Q: Which surface of QslA, the LasR-specific antiactivator from Pseudomonas, does this 92-residue minibinder cover?

Target: MYEYVSVPSAEGSPAIRTPWGDKYAPVIKDGVRCAETWLEGSSLPLWWALSHNRKCHRPGDYQEAFEAGFLLRLQQTLIIRREAVFPINQLRCLSL

Starting design: SEEELFRRIRASQREIMRIFEKIEDGTVTDEDVERLMRALDELADALDEAAKIGLISYAGWHLILRDIASELAPSDPRVRRALADFYRRRGQ

Predicted starting complex, target first:
């Protein structure tokens, strides 16, 4: 049985299990942290924040794990803050 | 199975990210836009299935990726029309 890494809970949202094992945990955490930084009011476009920050990780599974951590933290923010009908850029100032 | 579902999600994610890079680089083709819409549909289907088996944590990914696509190509009429069609078909 493989142990899957979870993205930790955000306030109001439960932790989210990922399809990656323990060796990807640091990379997933890095993705989570980058998403949080962006949500706090980064001037970077969303795609740039994701694509630029993932490049320090190996292509393939490691970059994909980083992406999952990033996207899942953003999803947790969507779940606790709004219906999914508004662009996340409109909500990030409120989430902080 | 959960593993098969995760493989579908990862494959769709990989294709979408590849096409995002082409949109950013200005090398996206009409075929790439069609592939992006198929990958977004495939991802949405996989996430809907994931929600049915209790993996509710994935429900919003396709919306976030849709927002990235809109950010990358705000003025591209091909991408804009494809995204509008995607929204209409998915009830969003």
């Amino acid at each position: 049985m493989y142990e899957y890494v979870s993205v930790p809970s955000a306030e109001g949202s439960p932790a989210i299990r990922t399809p990656w094992g323990d060796k990807y945990a640091p990379v997933i955490k890095d993705g989570v942290r980058c998403a949080e930084t962006w949500l706090e009011g980064s001037s970077l476009p969303l795609w740039w924040a994701l694509s630029h920050n993932r490049k320090c990780h190996r292509p393939g599974d490691y970059q994909e794990a980083f992406e999952a951590g990033f996207l899942l933290r953003l999803q947790q923010t969507l779940i606790i803050r709004r219906e999914a009908v508004f662009p996340i850029n409109q909500l990030r100032c409120l989430s902080l | 199975s959960e593993e098969e579902l995760f493989r579908r999600i990862r494959a769709s994610q990989r294709e979408i990210m590849r096409i995002f890079e082409k949109i950013e680089d200005g090398t996206v083709t009409d075929e790439d836009v069609e592939r992006l819409m198929r990958a977004l549909d495939e991802l949405a289907d996989a996430l809907d299935e994931a929600a049915k088996i209790g993996l509710i944590s994935y429900a919003g990914w396709h919306l976030i990726l849709r927002d990235i696509a809109s950010e990358l190509a705000p003025s591209d009429p091909r991408v804009r029309r494809a995204l509008a069609d995607f929204y209409r078909r998915r009830g969003q």

A: It covers a largely hydrophobic helical face around target Trp47 and Leu71, an acidic patch at Asp61, Glu64 and Glu67, and the loop from Ile16 to Trp20. All structures and outcomes here are computed, not measured. Each variant is compared with the working design, the best so far, and its mutations are kept only if it does better.

Q: Is Phe6Tyr+Gln13Val+Phe20Met an upgrade?

A: No, a large predicted downgrade, with no reliable binding arrangement. Binder Phe6 and Phe20 normally rest against target Pro19 and Trp47, while binder Gln13 hydrogen-bonds to target Glu67 and the Glu64 backbone. Valine cannot make those bonds, though any of the mutations could contribute.

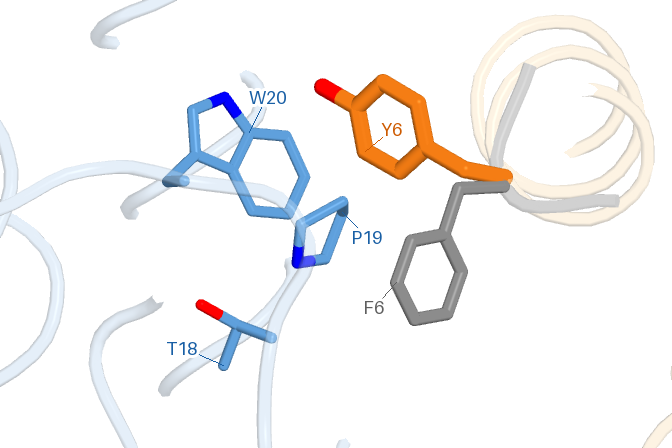
Phe6Tyr overlaid on the earlier pose near target Pro19 and Trp20, with the old side chain gray, the new orange and target residues blue. Each close-up shows one of several predicted models, with close polar atoms joined by dashes; the text goes by what most predictions agree on, which may be fewer bonds.

Q: Can you tell me whether Glu24Leu+Glu71Lys damages the interface?

A: Yes, binding likely suffers badly, and the binder's placement becomes uncertain. Binder Glu24 hydrogen-bonds to target Trp47, and binder Glu71 to the backbone of target Leu46 and Trp47. Neither new side chain accepts hydrogen bonds, which may explain the loss.

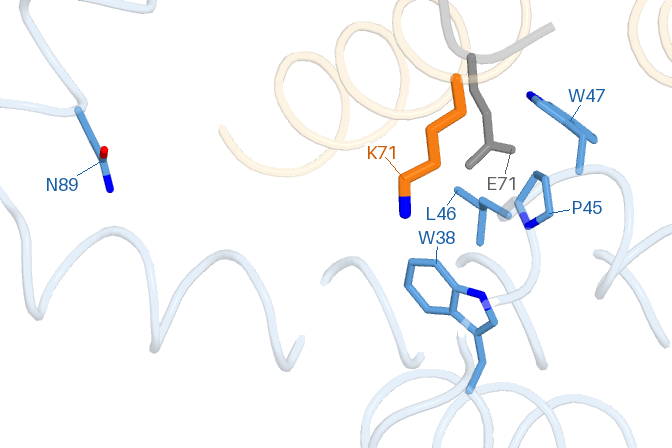
Glu71Lys beside target Pro45, Leu46 and Trp47.

Q: Is binding lost with Arg14Leu+Asp67Gln?

A: Yes, predicted binding declines. Binder Leu14 still touches target Glu64 but lacks arginine's salt bridge. Binder Gln67 meets target Leu46, giving up aspartate's contact with Pro87 and hydrogen bond to the Ile88 backbone.

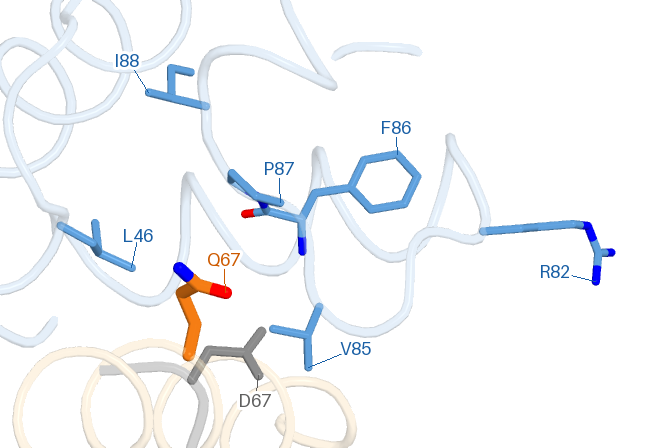
Asp67Gln near target Leu46, Pro87 and Ile88.

Q: Is Glu3Phe+Gln13Leu an upgrade?

A: No, a steep predicted downgrade, without a dependable complex. Binder Glu3 only grazes target Tyr4, so the likelier cause is replacing the binder's hydrogen-bonding Gln13 with a hydrocarbon beside the acidic patch.

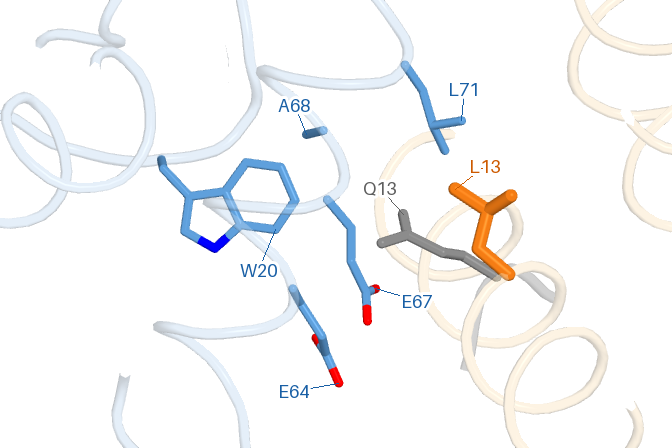
Gln13Leu overlaid on the earlier pose near target Glu64 and Glu67.

Q: Does Glu21Ser+Ile64Gln damage the interface?

A: Yes, binding likely suffers greatly, and no clear pose emerges. Serine cannot reproduce the salt bridge from binder Glu21 to target Arg54. Glutamine probably fits poorly where binder Ile64 nestles against target Leu71, Leu74 and Leu78.

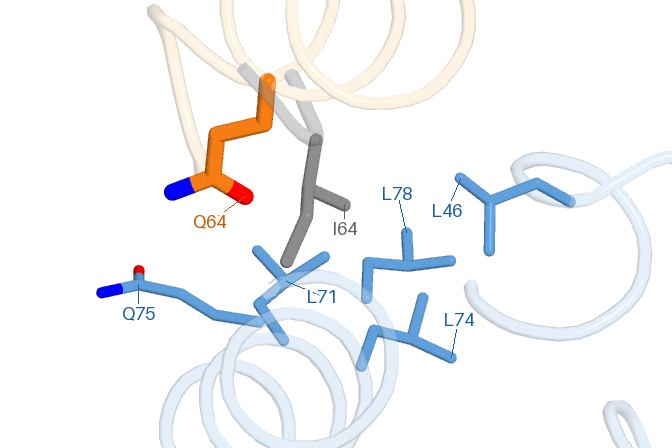
Ile64Gln among target Leu71, Leu74, Gln75 and Leu78.

Q: Is binding lost with Ile68Leu+Leu72Phe?

A: Yes, predicted binding falls sharply. Both new side chains still reach target Trp47, but binder position 68 loses target Leu46, and binder Ile64 loses target Leu78. Shape seems to matter here as well as hydrophobicity.

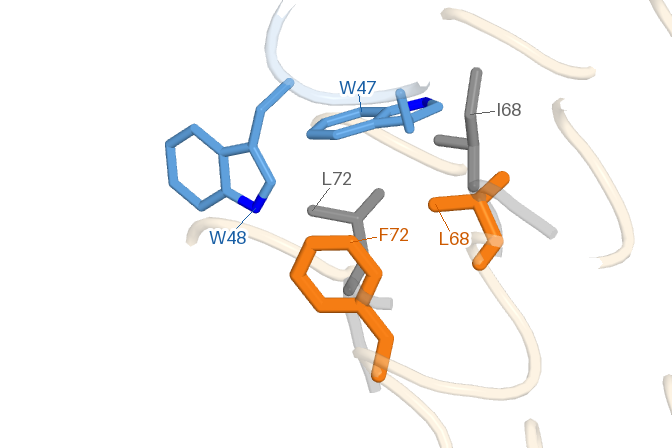
Ile68Leu+Leu72Phe by target Trp47 and Trp48, with the old binder overlaid on the new pose.

Q: Would Leu65Phe+Arg66Glu+Glu71Met be an upgrade?

A: No, a major predicted downgrade, leaving the pose unresolved. Methionine cannot replace binder Glu71's hydrogen bonds to the target backbone, and phenylalanine may crowd target Leu71, which binder Leu65 touches. Binder Arg66 has no lasting contact to lose.

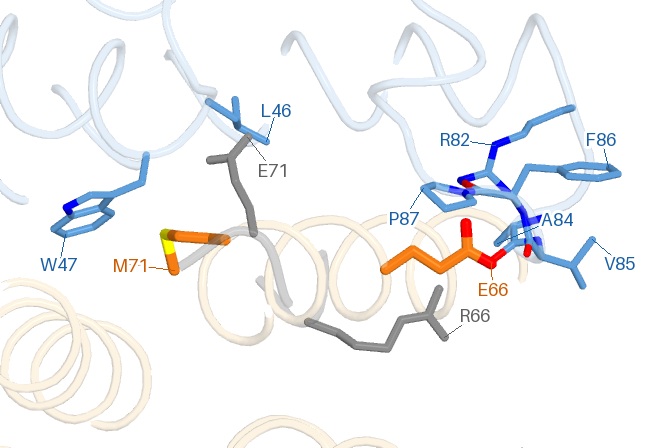
Arg66Glu+Glu71Met overlaid on the earlier pose near target Leu46, Trp47 and Ala84.

Q: Can you say whether Ser12Asn+Ile68Pro harms the interface?

A: Yes, binding likely suffers severely, with no trustworthy placement. Binder Ser12 makes no regular contact, but Ile68 lies against target Leu46 and Trp47. Proline probably sacrifices that packing and distorts the binder's third helix.

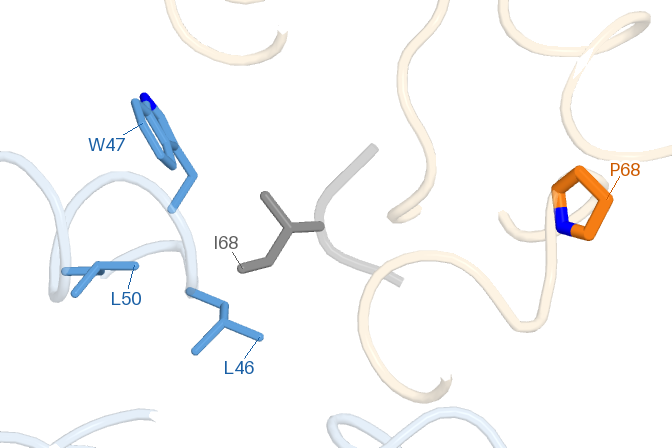
Ile68Pro overlaid on the earlier pose near target Leu46, Trp47 and Leu50.

Q: Is binding lost with Arg10Phe+Tyr58His?

A: Yes, predicted binding declines, and the binder shifts. Its Phe10 touches target Trp20 and Ala68 but forfeits arginine's salt bridges to Asp61 and Glu64. Binder Tyr58 contacts target Ile16 and Leu72 and bonds to the Arg17 backbone, whereas histidine merely brushes target Leu72 and Gln75.

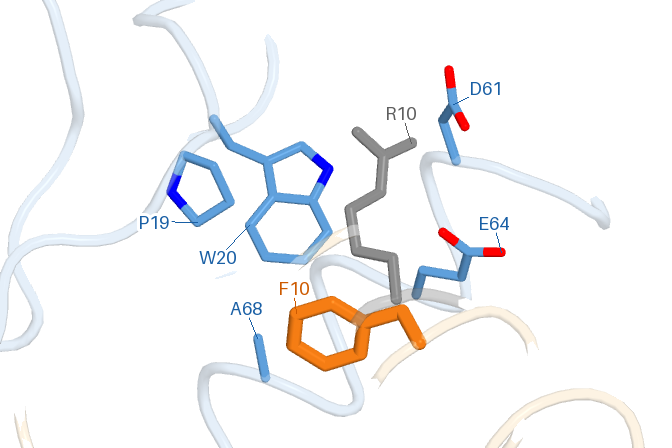
Arg10Phe near target Trp20, Asp61, Glu64 and Ala68.

Q: Is Gln13Leu+Arg14Tyr an upgrade?

A: No, a large predicted downgrade, with no convincing complex. The binder gives up Gln13's hydrogen bonding and Arg14's positive charge, both of which appear suited to the acidic surface around target Glu64.

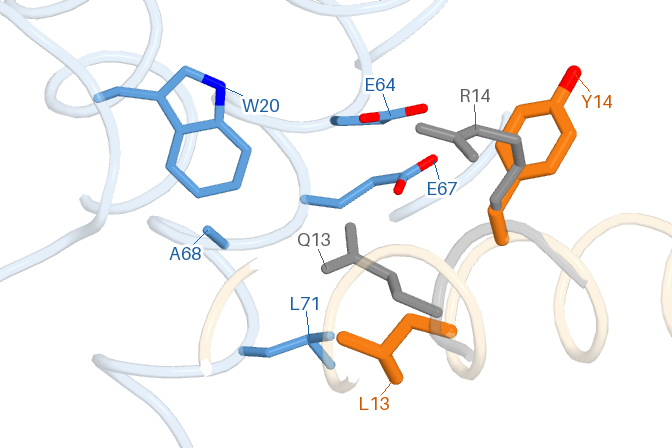
Gln13Leu+Arg14Tyr overlaid on the earlier pose near target Glu64 and Glu67.

Q: Does Glu24Lys+Leu65Met+Leu72Phe damage the interface?

A: Yes, binding likely suffers heavily, and the pose is uncertain. Binder Glu24 and Leu72 normally touch target Trp47, and binder Leu65 meets target Leu71. Reversed charge and added bulk around the tryptophan are plausible causes.

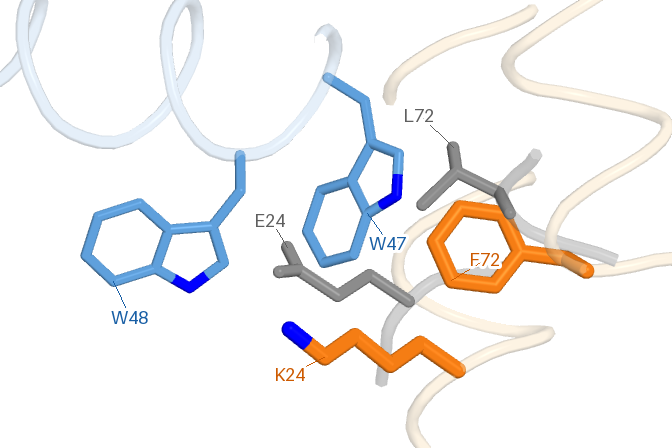
Glu24Lys+Leu72Phe beside target Trp47 and Trp48.

Q: Is binding lost with Met17Phe+Ile56Gln?

A: No, a gain is predicted, and this becomes the working design. Binder Phe17 keeps methionine's contacts with target Trp47, Leu50 and Glu67 and adds Leu71, so the ring may fill this site better. Binder Gln56 reaches target Ile16, where isoleucine has no steady partner. Elsewhere, binder Arg14 gains a salt bridge to target Asp61, and binder Ile64 trades target Leu78 for Ile88. Either mutation, or both, could be responsible.

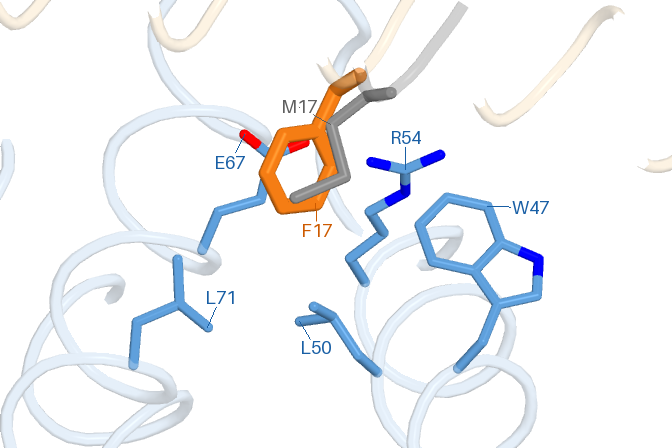
Met17Phe among target Trp47, Leu50, Glu67 and Leu71.

Q: Is Arg10Trp+Gln13Tyr an upgrade?

A: No, a steep predicted downgrade. Binder Trp10 meets target Trp20 and Ala68, and binder Tyr13 meets target Glu67 and Leu71, but the original polar bonds disappear. The pose moves, and binder Glu2 loses its salt bridge to target Arg17. Aromatic packing seems a poor substitute here.

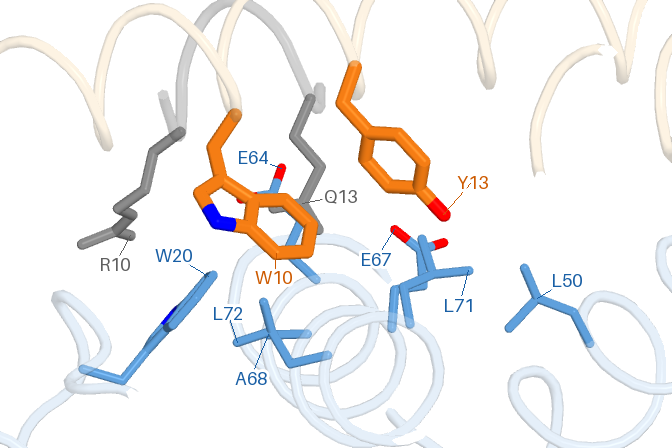
Arg10Trp+Gln13Tyr near target Trp20, Glu67, Ala68 and Leu71.

Q: Can you tell me whether Phe6Tyr+Asp67Glu damages the interface?

A: No, binding likely holds about level, so the working design stays. Binder Tyr6 retains target Tyr4 and Pro19 but loses Thr18. Binder Glu67 still touches target Ile88, without aspartate's bond to its backbone. Both swaps preserve the basic chemistry, perhaps explaining the tolerance.

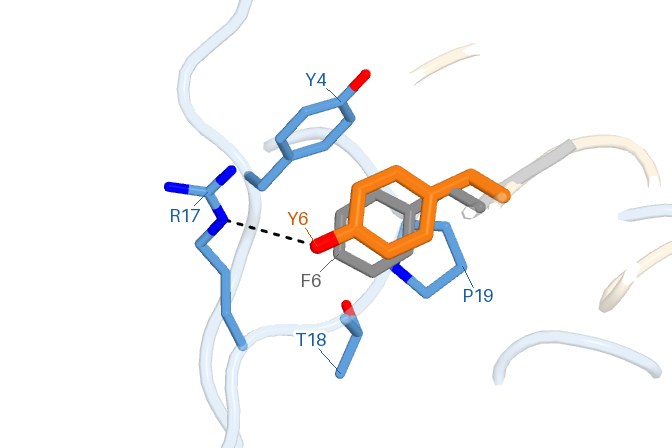
Phe6Tyr beside target Tyr4, Thr18 and Pro19.

Q: Is binding lost with Arg10Trp+Ile64Glu?

A: Yes, predicted binding drops steeply, and the pose changes. Tryptophan again removes the salt bridge to target Asp61. At binder position 64, glutamate keeps target Leu74 but loses Gln75 and Ile88, and its charge is probably costly on this oily surface.

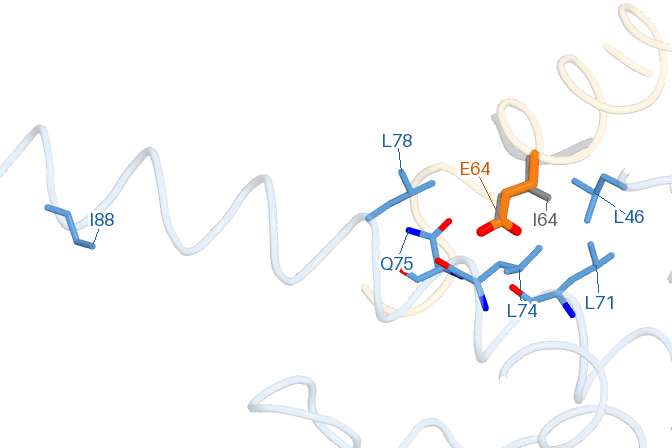
Ile64Glu near target Leu74, Gln75 and Ile88.

Q: Would Arg14Ile+Leu65Arg be an upgrade?

A: No, a major predicted downgrade. Binder Ile14 touches target Glu64 without arginine's salt bridges to it and Asp61, while binder Arg65 loses leucine's contact with target Leu71. Charge apparently leaves a site that suits it for one that does not.

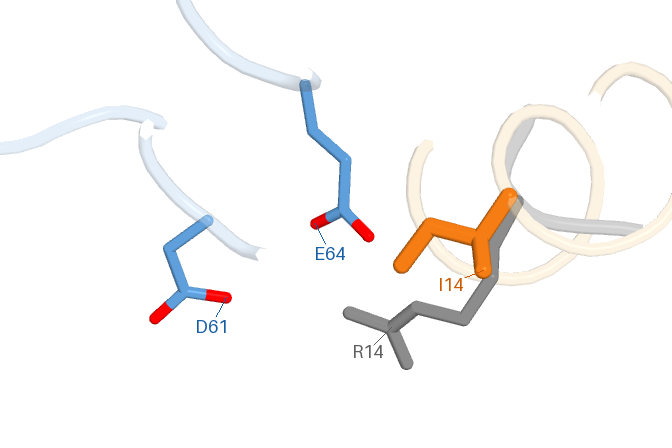
Arg14Ile beside target Asp61 and Glu64.

Q: Does Phe17Glu+Glu21Met+Glu71Phe harm the interface?

A: Yes, binding likely suffers badly, with no credible pose. An acid replaces the ring beside target Trp47 and Leu50, while nonpolar groups replace the glutamates that engage target Arg54 and the Leu46 and Trp47 backbone. Each looks like a chemical mismatch.

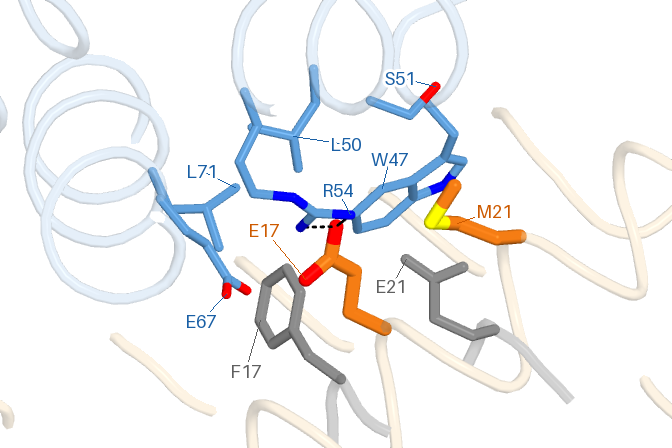
Phe17Glu+Glu21Met near target Trp47, Leu50 and Arg54.

Q: Is binding lost with Arg66Pro+Gly91Tyr?

A: No, predicted binding improves, and both mutations join the working design. Binder Arg66 only skims target Ala84, and Pro66, Gly91 and Tyr91 have no steady target partners. The contacts do not explain the gain, and proline usually strains a helix.

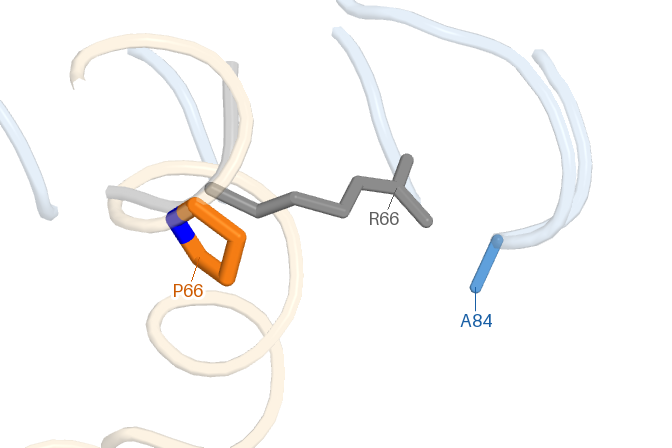
Arg66Pro near target Ala84.

Q: Is His62Ile+Pro66Arg+Pro74Ser an upgrade?

A: Yes, a predicted upgrade, and it is carried forward. None of these positions consistently touches the target before or after. Binder Leu65 loses target Leu71, and binder Glu71 stops packing against target Leu46. Restoring arginine might steady the third helix, but the contacts offer no explanation.

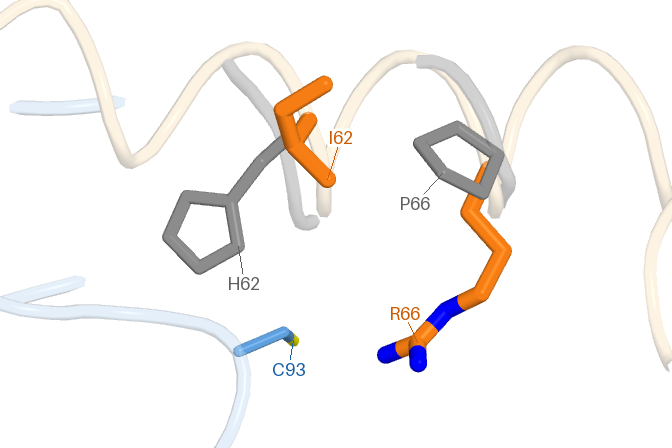
His62Ile+Pro66Arg with target Cys93.

Q: Which design is best overall?

A: The one carrying Met17Phe+Ile56Gln+His62Ile+Pro74Ser+Gly91Tyr. Its interface is confidently modelled, and it is predicted to bind far better than the starting design.

Final design: SEEELFRRIRASQREIFRIFEKIEDGTVTDEDVERLMRALDELADALDEAAKIGLQSYAGWILILRDIASELASSDPRVRRALADFYRRRYQ

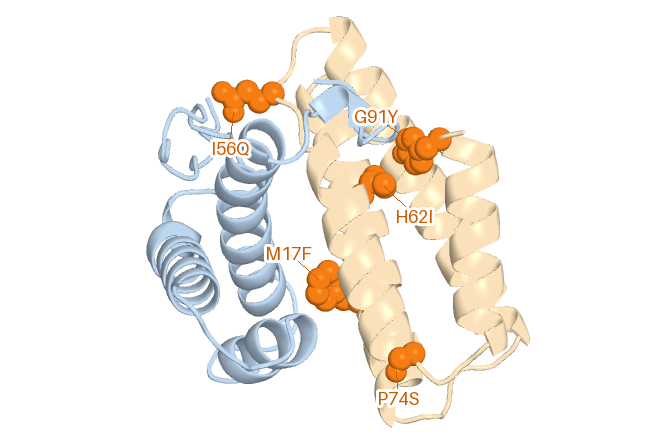
The final complex, with the target pale blue, the binder pale orange and side chains that differ from the start as orange spheres.

Q: What does this target want from a binder?

A: At the acidic patch, the predictions favor arginines at binder positions 10 and 14 and a hydrogen-bonding Gln13. Around target Trp47, they favor hydrophobic binder Phe17, Phe20, Ile68 and Leu72, edged by glutamates at 21, 24 and 71 that bond to target Arg54, Trp47 and the nearby backbone. Binder Trp61 and Ile64 cover the target's leucine-rich helix, while binder Gln56, Tyr58 and an aromatic at 6 meet the loop around target Arg17.

The predictions disfavor swapping those arginines, glutamates or Gln13 for hydrophobic residues, putting polar groups at binder position 64, and reshaping positions 68 and 72. Because the mutations always come in combination, each single-position preference remains an inference.